The target is a TraR/DksA family transcriptional regulator from Desulfovibrionaceae.

Target sequence, whose residues carry no prefix below: MNDADRDRMKRCLAEEMERCRAEIARLETTADPVAVDSAVGRLSRMDTLVNQGVSGQSLSKARRRLLLLDRALRNADYPGFGECVECGNPIPVKRLLLVPETEYCVHCAPE

Starting antibody Fv, with heavy (H:) and light (L:) chains each numbered sequentially: VH: QVQLVQSGAELKKPGASVKLSCKASGYDFTEYGISWVKQATGQGLEWIGEILPKNDKTYYNEKFKGRATLTADKSTSTAYMELRSLRSEDSAVYFCARGGRGWSLAIWGTGTTVTVSS VL: DIQMTQSPSSLSASVGDRVTITCKASDHISLFLAWYQQKPGQAPRLLISGASNLQTGVPSRFSGSGTGKDYTLTISSLQPEDFATYYCQQDVATPYTFGGGTKVEIK

Predicted starting complex, target first:
């Protein structure tokens, strides 16, 4: 990966990390029953518990994505950034722009 | 043949410093990070930190930050770890290791034994 | 920091036994897990990277599996040279923490 593409990907990763941190902060407010209970009152507890269930799943996914984004930003300083960790082939820039945290090409991706 | 050759055993007193070396051969020294790992006698493994020789970027385990300093000399293909203010609990074998694909530590040095005793 | 809890801490087994070692992370590590073998007086040897990717020269009786927080190293038929201590390590987030180790001993 050349220096210009590396800098572009670093900016993309930093922007996605900011968005991800904001989403985590938003979901933590919804998922905290003490914070919601103090603001809303006891009569809405059932609706709060349902929202907390959905927000908990979304929160787990957002936190996992933040870990992968942060790892990808650390990798950006290393040679081989933008290459599949399994086969070594370049990951297409189009794929990296869509899923900046990926370390796998489509052929090697787990799932 | 990729190799990491580490310096010999060190005997130190509490409060002293030690600087360990890790000489790399058989690959482009600037293209891979060097990690340092501690293993006290009969104990598990503890990651200390990593340096990328290309640009001297470092990452530290917070437990060692402030006492450990990682450096690299590209002209001699040698990585160094300095550990300051030594204590008896710093007595251990210290390994250097090079990452492979995906940051797993594929190549290991032979280890340097550091003994800290009064 | 992501803690890696490895179990059991030790086990006794006979040649030919199937051995299973587990490693649990305190947070999701998304398959960024390595397994190492260490014999007394030696440096660790990388066996598996990426949770399941067997390293060149490692016998096929070794396998790794798992997702999320829970990972397993399996030795399908234990050989005399497999008596050693095994460590897991996560490499998703610094510090890249190791499990406490599993010593595999001859019964």

All structures and outcomes here are computed predictions, and none has been checked by experiment.

## Mutant 1: H:L52M

In the starting design, which serves as the first reference, H:Leu52 of CDR-H2 rests against Tyr78 in a target loop. Replacing it with methionine is predicted to be harmless, with no real gain. H:Met52 lies against the same ring, so one flexible hydrophobic side chain seems to serve as well as the other. The reference keeps its leucine.

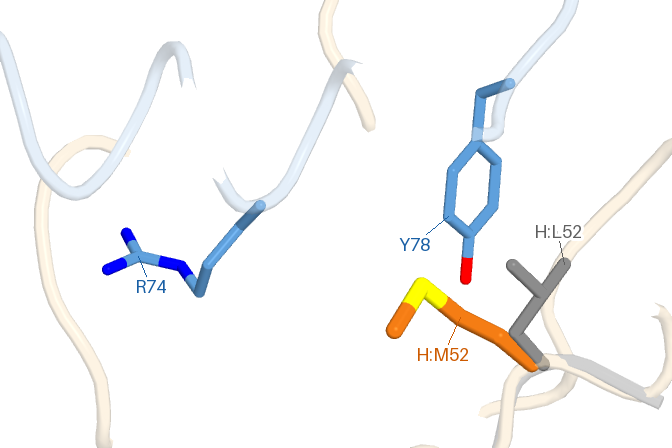
H:L52M near target Arg74 and Tyr78, with the old binder laid onto the new pose; the old side chain is gray, the new one orange and the target's residues blue. Throughout, dashed lines are the polar contacts of just the one model drawn; the discussion ignores those that don't recur across predictions.

## Mutant 2: H:W103Y, L:H28L, L:D91S

H:Trp103 in CDR-H3 hydrogen-bonds to target Asn75 and packs against it and Tyr78. In CDR-L1, H-bonding and packing link L:His28 to Arg64, while L:Asp91 in CDR-L3 holds Arg71 by a salt bridge and a backbone hydrogen bond.

The triple mutant comes out behind in the prediction and is dropped. It has no reliable pose. Losing the charge that pairs with Arg71 is a plausible cause, but the mutations cannot be judged separately here.

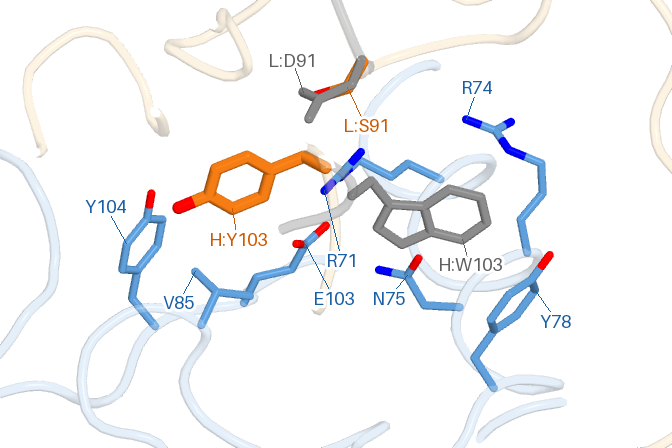
H:W103Y and L:D91S laid onto the earlier pose, with target residues including Arg71, Asn75 and Tyr78.

## Mutant 3: H:L52R, H:Y59N, L:L31I

Two CDR-H2 residues change: H:Leu52, which touches Tyr78, and H:Tyr59, which lies against Arg74. L:Leu31 in CDR-L1 has no consistent contact with the target.

This combination is computed to be strongly unfavorable, and the reference stands. The model cannot place the mutant with confidence. Adding a charge beside Tyr78 and removing the ring from Arg74 may both cost packing, though neither is tested alone.

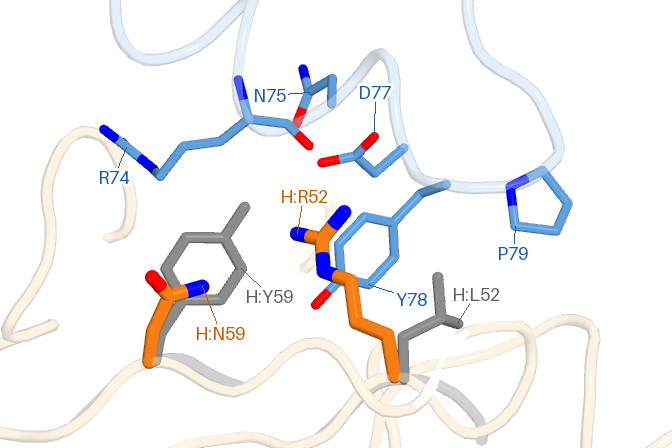
H:L52R and H:Y59N laid onto the earlier pose, near target Arg74, Asp77 and Tyr78.

## Mutant 4: H:G33N, H:Y59D, L:D91L

H:Gly33 in CDR-H1 grazes Tyr78, H:Tyr59 packs against Arg74, and L:Asp91 pairs with Arg71. Together, their replacements are predicted to be harmful and are not kept.

No dependable pose emerges. Leucine cannot form the salt bridge to Arg71, and asparagine may crowd Tyr78. Whatever attraction H:Asp59 might offer Arg74 does not rescue the combination.

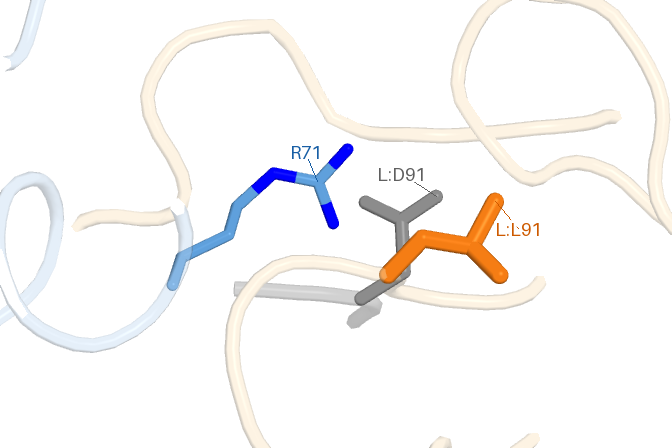
L:D91L and target Arg71.

## Mutant 5: L:S30N

L:Ser30 in CDR-L1 only brushes Arg64 and Leu68 on the target helix. With asparagine here, the prediction is essentially level with the reference.

L:Asn30 now packs against Leu68, and elsewhere H:Arg101 reaches Glu83 and H:Trp103 reaches Arg74. These additions apparently contribute little, a reminder that more contacts need not mean a better interface. Serine stays.

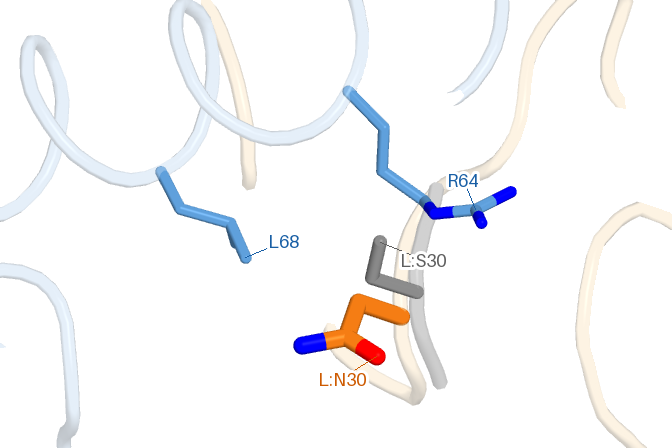
L:S30N beside target Arg64 and Leu68.

## Mutant 6: L:A93Q

L:Ala93 makes light contact with Leu67 and Arg74, between CDR-L3 neighbors that both engage Arg74. The glutamine mutant comes out far behind in the prediction and is discarded.

Its pose is too uncertain to read contacts from. A likely explanation is that this loop sits close against the helix, with room for a methyl group but not for a long polar side chain.

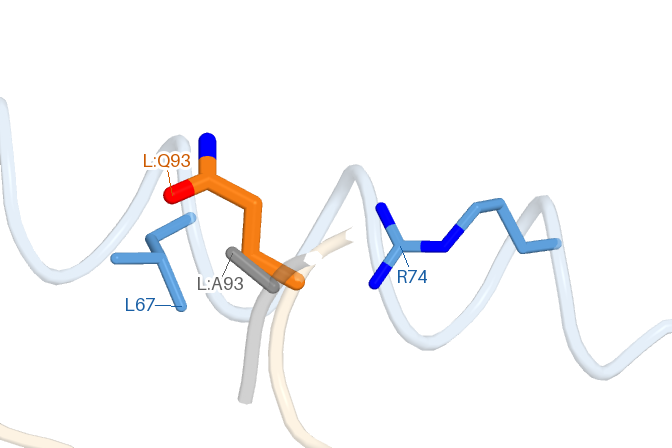
L:A93Q with target Leu67 and Arg74.

## Mutant 7: L:T94E

L:Thr94, the next residue in CDR-L3, packs against Arg74. Glutamate in its place is predicted to be very harmful, so threonine remains.

The mutant finds no convincing pose, even though an acid beside an arginine could in principle form a salt bridge. The contacts do not explain this. Perhaps the compact, branched threonine fits a space where a longer charged group cannot align with its partner.

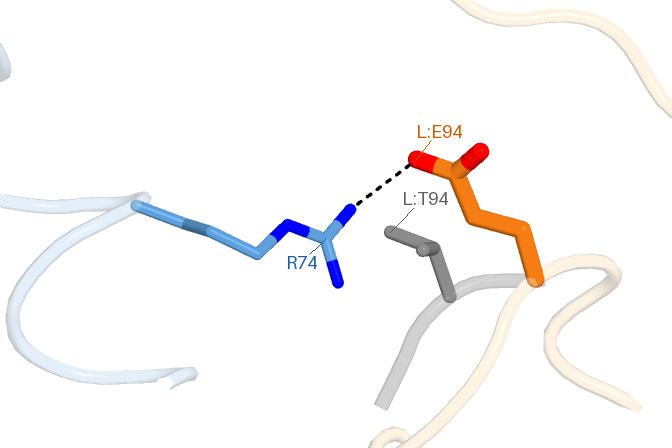
L:T94E next to target Arg74.

## Mutant 8: H:G33E

H:Gly33, at the edge of Tyr78, now changes on its own. The mutation is computed to be highly unfavorable and is rejected.

As with the mutant containing asparagine here, no trustworthy pose results. Glycine may be valuable for the room it leaves Tyr78 or for the backbone shape it allows. Like L:Ala93, it shows that a residue with little contact can still be sensitive.

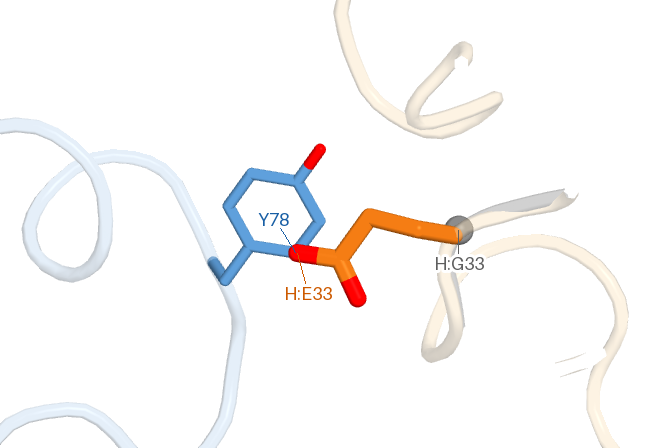
H:G33E laid onto the earlier pose, beside target Tyr78.

## Mutant 9: H:G102R

H:Gly102 in CDR-H3 makes a backbone hydrogen bond to Arg71. The arginine mutant comes out ahead in the prediction and becomes the reference.

H:Arg102 forms a salt bridge with target Glu103, hydrogen-bonds to the backbone of Glu83 and packs against Val85. The bond to Arg71 is gone, and the two positive charges lie close together. Next door, H:Trp103 trades packing on Asn75 for packing on Arg74. The gain probably comes from reaching an acidic loop region that glycine could not use, enough to outweigh the repulsion.

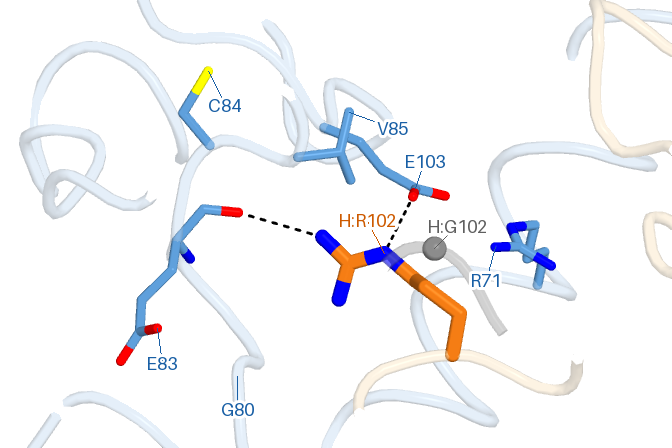
H:G102R among target Arg71, Glu83, Val85 and Glu103.

## Mutant 10: H:Y59I, L:V92I, L:Y96W

All three original residues meet Arg74: H:Tyr59 by packing, L:Val92 by a backbone hydrogen bond, and L:Tyr96 of CDR-L3 by another hydrogen bond. The set is computed to be unfavorable and is not carried forward.

L:Ile92 keeps the backbone bond and packs against Leu67 and Leu68, but H:Ile59 and L:Trp96 only skim Arg74. H:Asn55 also loses a hydrogen bond to Asp77. The looser hold on Arg74 probably costs more than the added hydrophobic contact returns, though the individual shares are unknown.

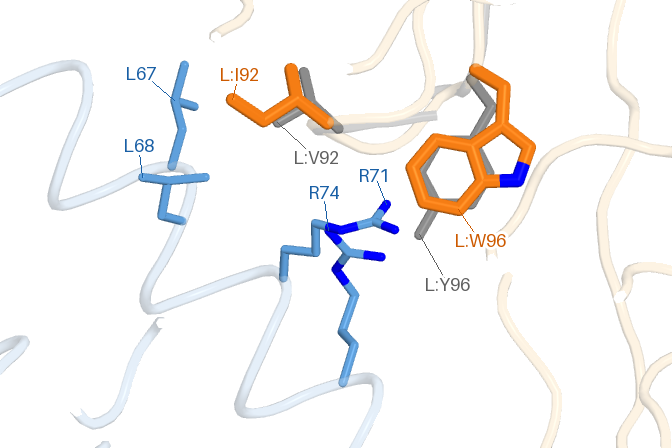
L:V92I and L:Y96W with target Leu67, Leu68, Arg71 and Arg74.

## Mutant 11: H:K57E

H:Lys57 in CDR-H2 has no lasting contact with the target. Reversing its charge puts the mutant well behind the reference in the prediction, and lysine is retained.

H:Glu57 sits near Asp77, so repulsion between the acids is the likely cause. H:Trp103 also loses contact with Arg74, while H:Glu31 gains packing on Pro79. Charge can evidently matter at a position that was not touching the target.

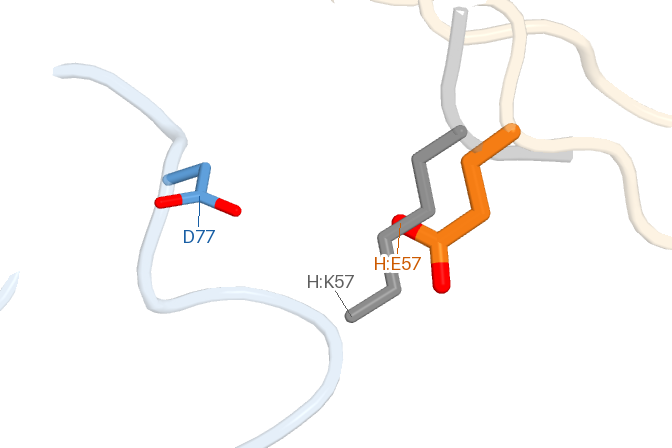
H:K57E near target Asp77.

## Mutant 12: L:F32W

L:Phe32 in CDR-L1 packs against Leu68, Arg71 and Glu103. Enlarging the ring is predicted to be harmless but no improvement, so the reference is unchanged.

L:Trp32 keeps Arg71 and Glu103 and exchanges Leu68 for Val85, while H:Lys54 gains a hydrogen bond to the Asp77 backbone. This looks like an even trade of one hydrophobic contact for another.

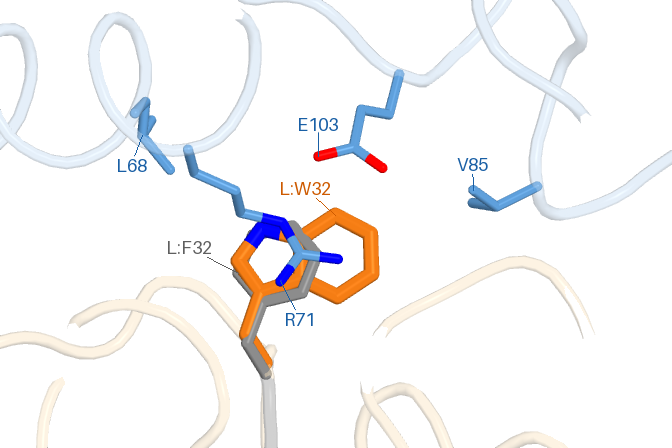
L:F32W with target Leu68, Arg71, Val85 and Glu103.

## Mutant 13: H:W103K

In the reference, H:Trp103 lies against Arg74 and Tyr78 and hydrogen-bonds to Asn75. Lysine here is predicted to be harmful and is set aside.

The pose shifts, leaving H:Lys103 against Val85 instead. H:Glu50 loses its hydrogen bond to Tyr78, and H:Arg102 loses its packing on Val85. A broad aromatic side chain probably helps seat the antibody in a way that a thin, charged one cannot.

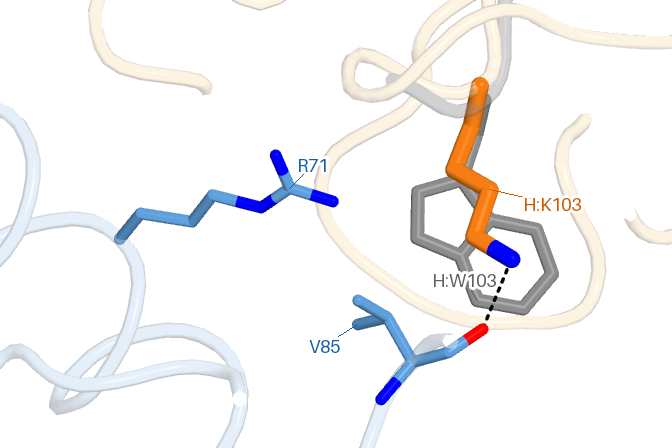
H:W103K with target Arg71 and Val85, the old binder laid onto the new pose.

## Mutant 14: H:K57N

H:Lys57, still without a steady target partner, now becomes a neutral amide. The computed effect is negligible, and the reference stays as it is.

H:Asn57 makes only slight contact with Asp77. Since removing the positive charge costs so little, the large penalty for glutamate most likely reflects the added negative charge.

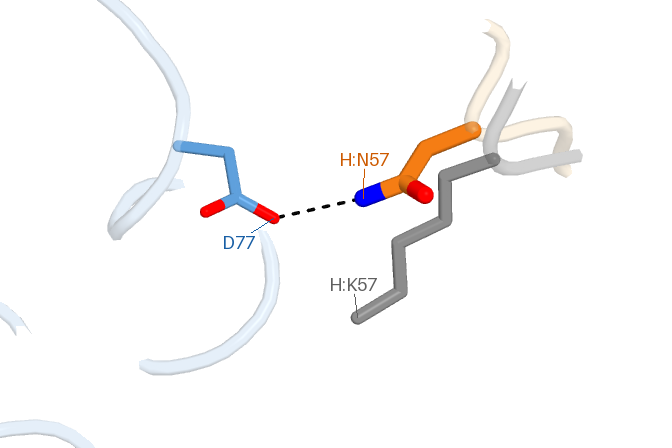
H:K57N near target Asp77.

## Mutant 15: L:L31R

In the current reference, L:Leu31 just reaches target Tyr104. Arginine at this position is predicted to be helpful, and the mutant takes over as the reference.

L:Arg31 hydrogen-bonds to Tyr104. H:Trp103 also regains packing on Asn75, and L:His28 regains its hydrogen bond to Arg64. The long polar side chain seems to turn a marginal contact into a useful one, although the adjustments elsewhere may contribute.

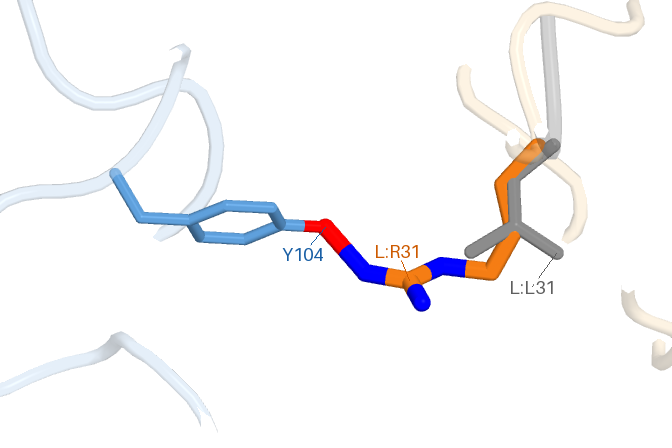
L:L31R and target Tyr104.

## Mutant 16: H:Y32F

H:Tyr32 in CDR-H1 packs against Pro79. Removing its hydroxyl is computed to be neutral, and the mutation is not adopted.

H:Phe32 makes the same contact, suggesting that the ring is what matters against the proline. The hydrogen bond from L:His28 to Arg64 disappears at no evident cost.

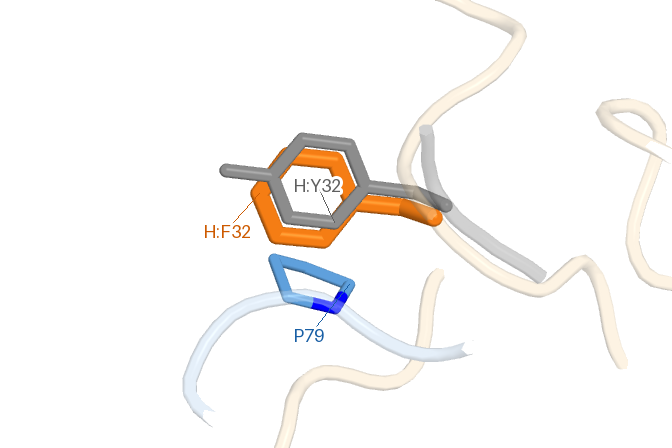
H:Y32F beside target Pro79.

## Mutant 17: H:G99L, H:W103Y, L:F32K

H:Gly99 in CDR-H3 has no stable target contact. H:Trp103 packs against Arg71, Asn75 and Tyr78, and L:Phe32 against Leu68, Arg71 and Glu103. The combination is computed to be favorable, and all three mutations enter the reference.

H:Leu99 adds packing on Tyr78. H:Tyr103 stays against Asn75 and Tyr78 and hydrogen-bonds to the Phe81 backbone. L:Lys32 still touches Leu68 and Arg71, despite sharing the latter's charge, and forms a salt bridge with Glu103. Elsewhere, H:Arg101 settles against Pro79 and Gly80, L:Ser30 meets Leu68, and L:His28 loses its bond to Arg64.

Fuller enclosure of Tyr78 and the new polar pairings could each help, so no single mutation earns the credit. H:W103Y also appeared in mutant 2, which shows how little a combined outcome says about one member.

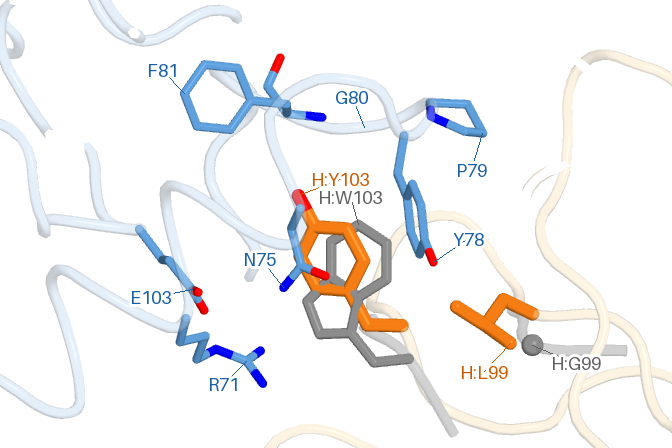
H:W103Y and H:G99L with target residues including Asn75, Tyr78, Pro79 and Phe81.

## Mutant 18: H:Y103R

H:Tyr103 packs against Asn75 and Tyr78 and bonds to the Phe81 backbone. With arginine instead, the mutant falls behind in the prediction, so tyrosine stays.

H:Arg103 touches and hydrogen-bonds to Asn75, but it loses Tyr78 and Phe81 and brings a positive charge near Arg71. Taken with the lysine result, this suggests that the position suits an aromatic ring better than a cation.

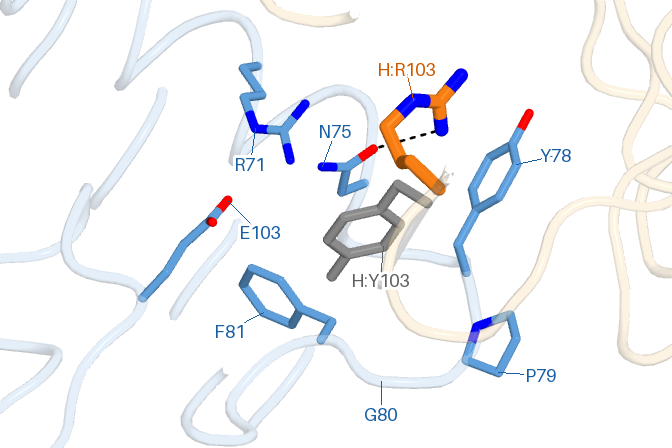
H:Y103R with target residues including Arg71, Asn75, Tyr78 and Phe81.

## The final design and what the target favors

The best design overall is mutant 17, carrying H:G99L, H:G102R, H:W103Y, L:L31R and L:F32K. It comes out far ahead of the start in the prediction, with a confidently modelled interface.

Final sequence: VH: QVQLVQSGAELKKPGASVKLSCKASGYDFTEYGISWVKQATGQGLEWIGEILPKNDKTYYNEKFKGRATLTADKSTSTAYMELRSLRSEDSAVYFCARLGRRYSLAIWGTGTTVTVSS VL: DIQMTQSPSSLSASVGDRVTITCKASDHISRKLAWYQQKPGQAPRLLISGASNLQTGVPSRFSGSGTGKDYTLTISSLQPEDFATYYCQQDVATPYTFGGGTKVEIK

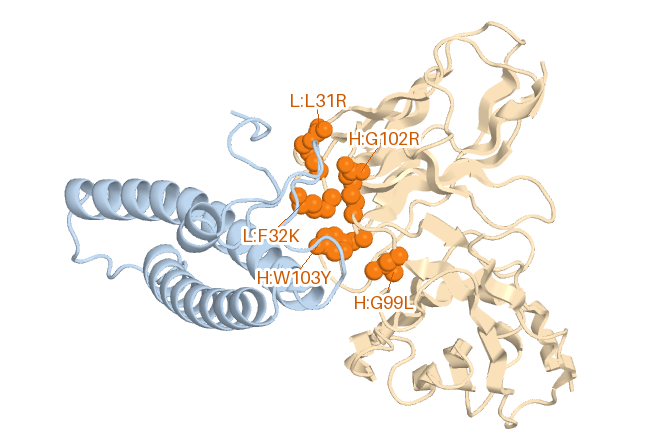
The whole final complex, with the target pale blue, the binder pale orange and the side chains that differ from the start as orange spheres.

On the target helix, the predictions favor keeping the partners of Arg71 and Arg74. L:Asp91 supplies an acid for Arg71, while H:Tyr59, L:Thr94, L:Tyr96 and the L:Val92 backbone surround Arg74. Apart from L:Thr94, these were changed only in combinations, so their individual importance is less certain.

Around Tyr78 and Pro79, hydrophobic and aromatic side chains are favored: leucine or methionine at H:52, leucine at H:99, and rings at H:32 and H:103. H:Glu50 adds a hydrogen bond to Tyr78.

Toward Glu83, Val85, Glu86 and Glu103, the predictions favor long basic side chains. In the final model, H:Arg101 pairs with Glu83 and L:Lys32 with Glu103, while H:Arg102 bonds to the backbone of Val85 and Glu86. Arginine at L:31 is also computed to help, although its Tyr104 bond does not persist in that model.

The predictions disfavor long polar replacements for H:Gly33 and L:Ala93, glutamate at L:94, an acid at H:57 near Asp77, and a positive charge in place of the ring at H:103.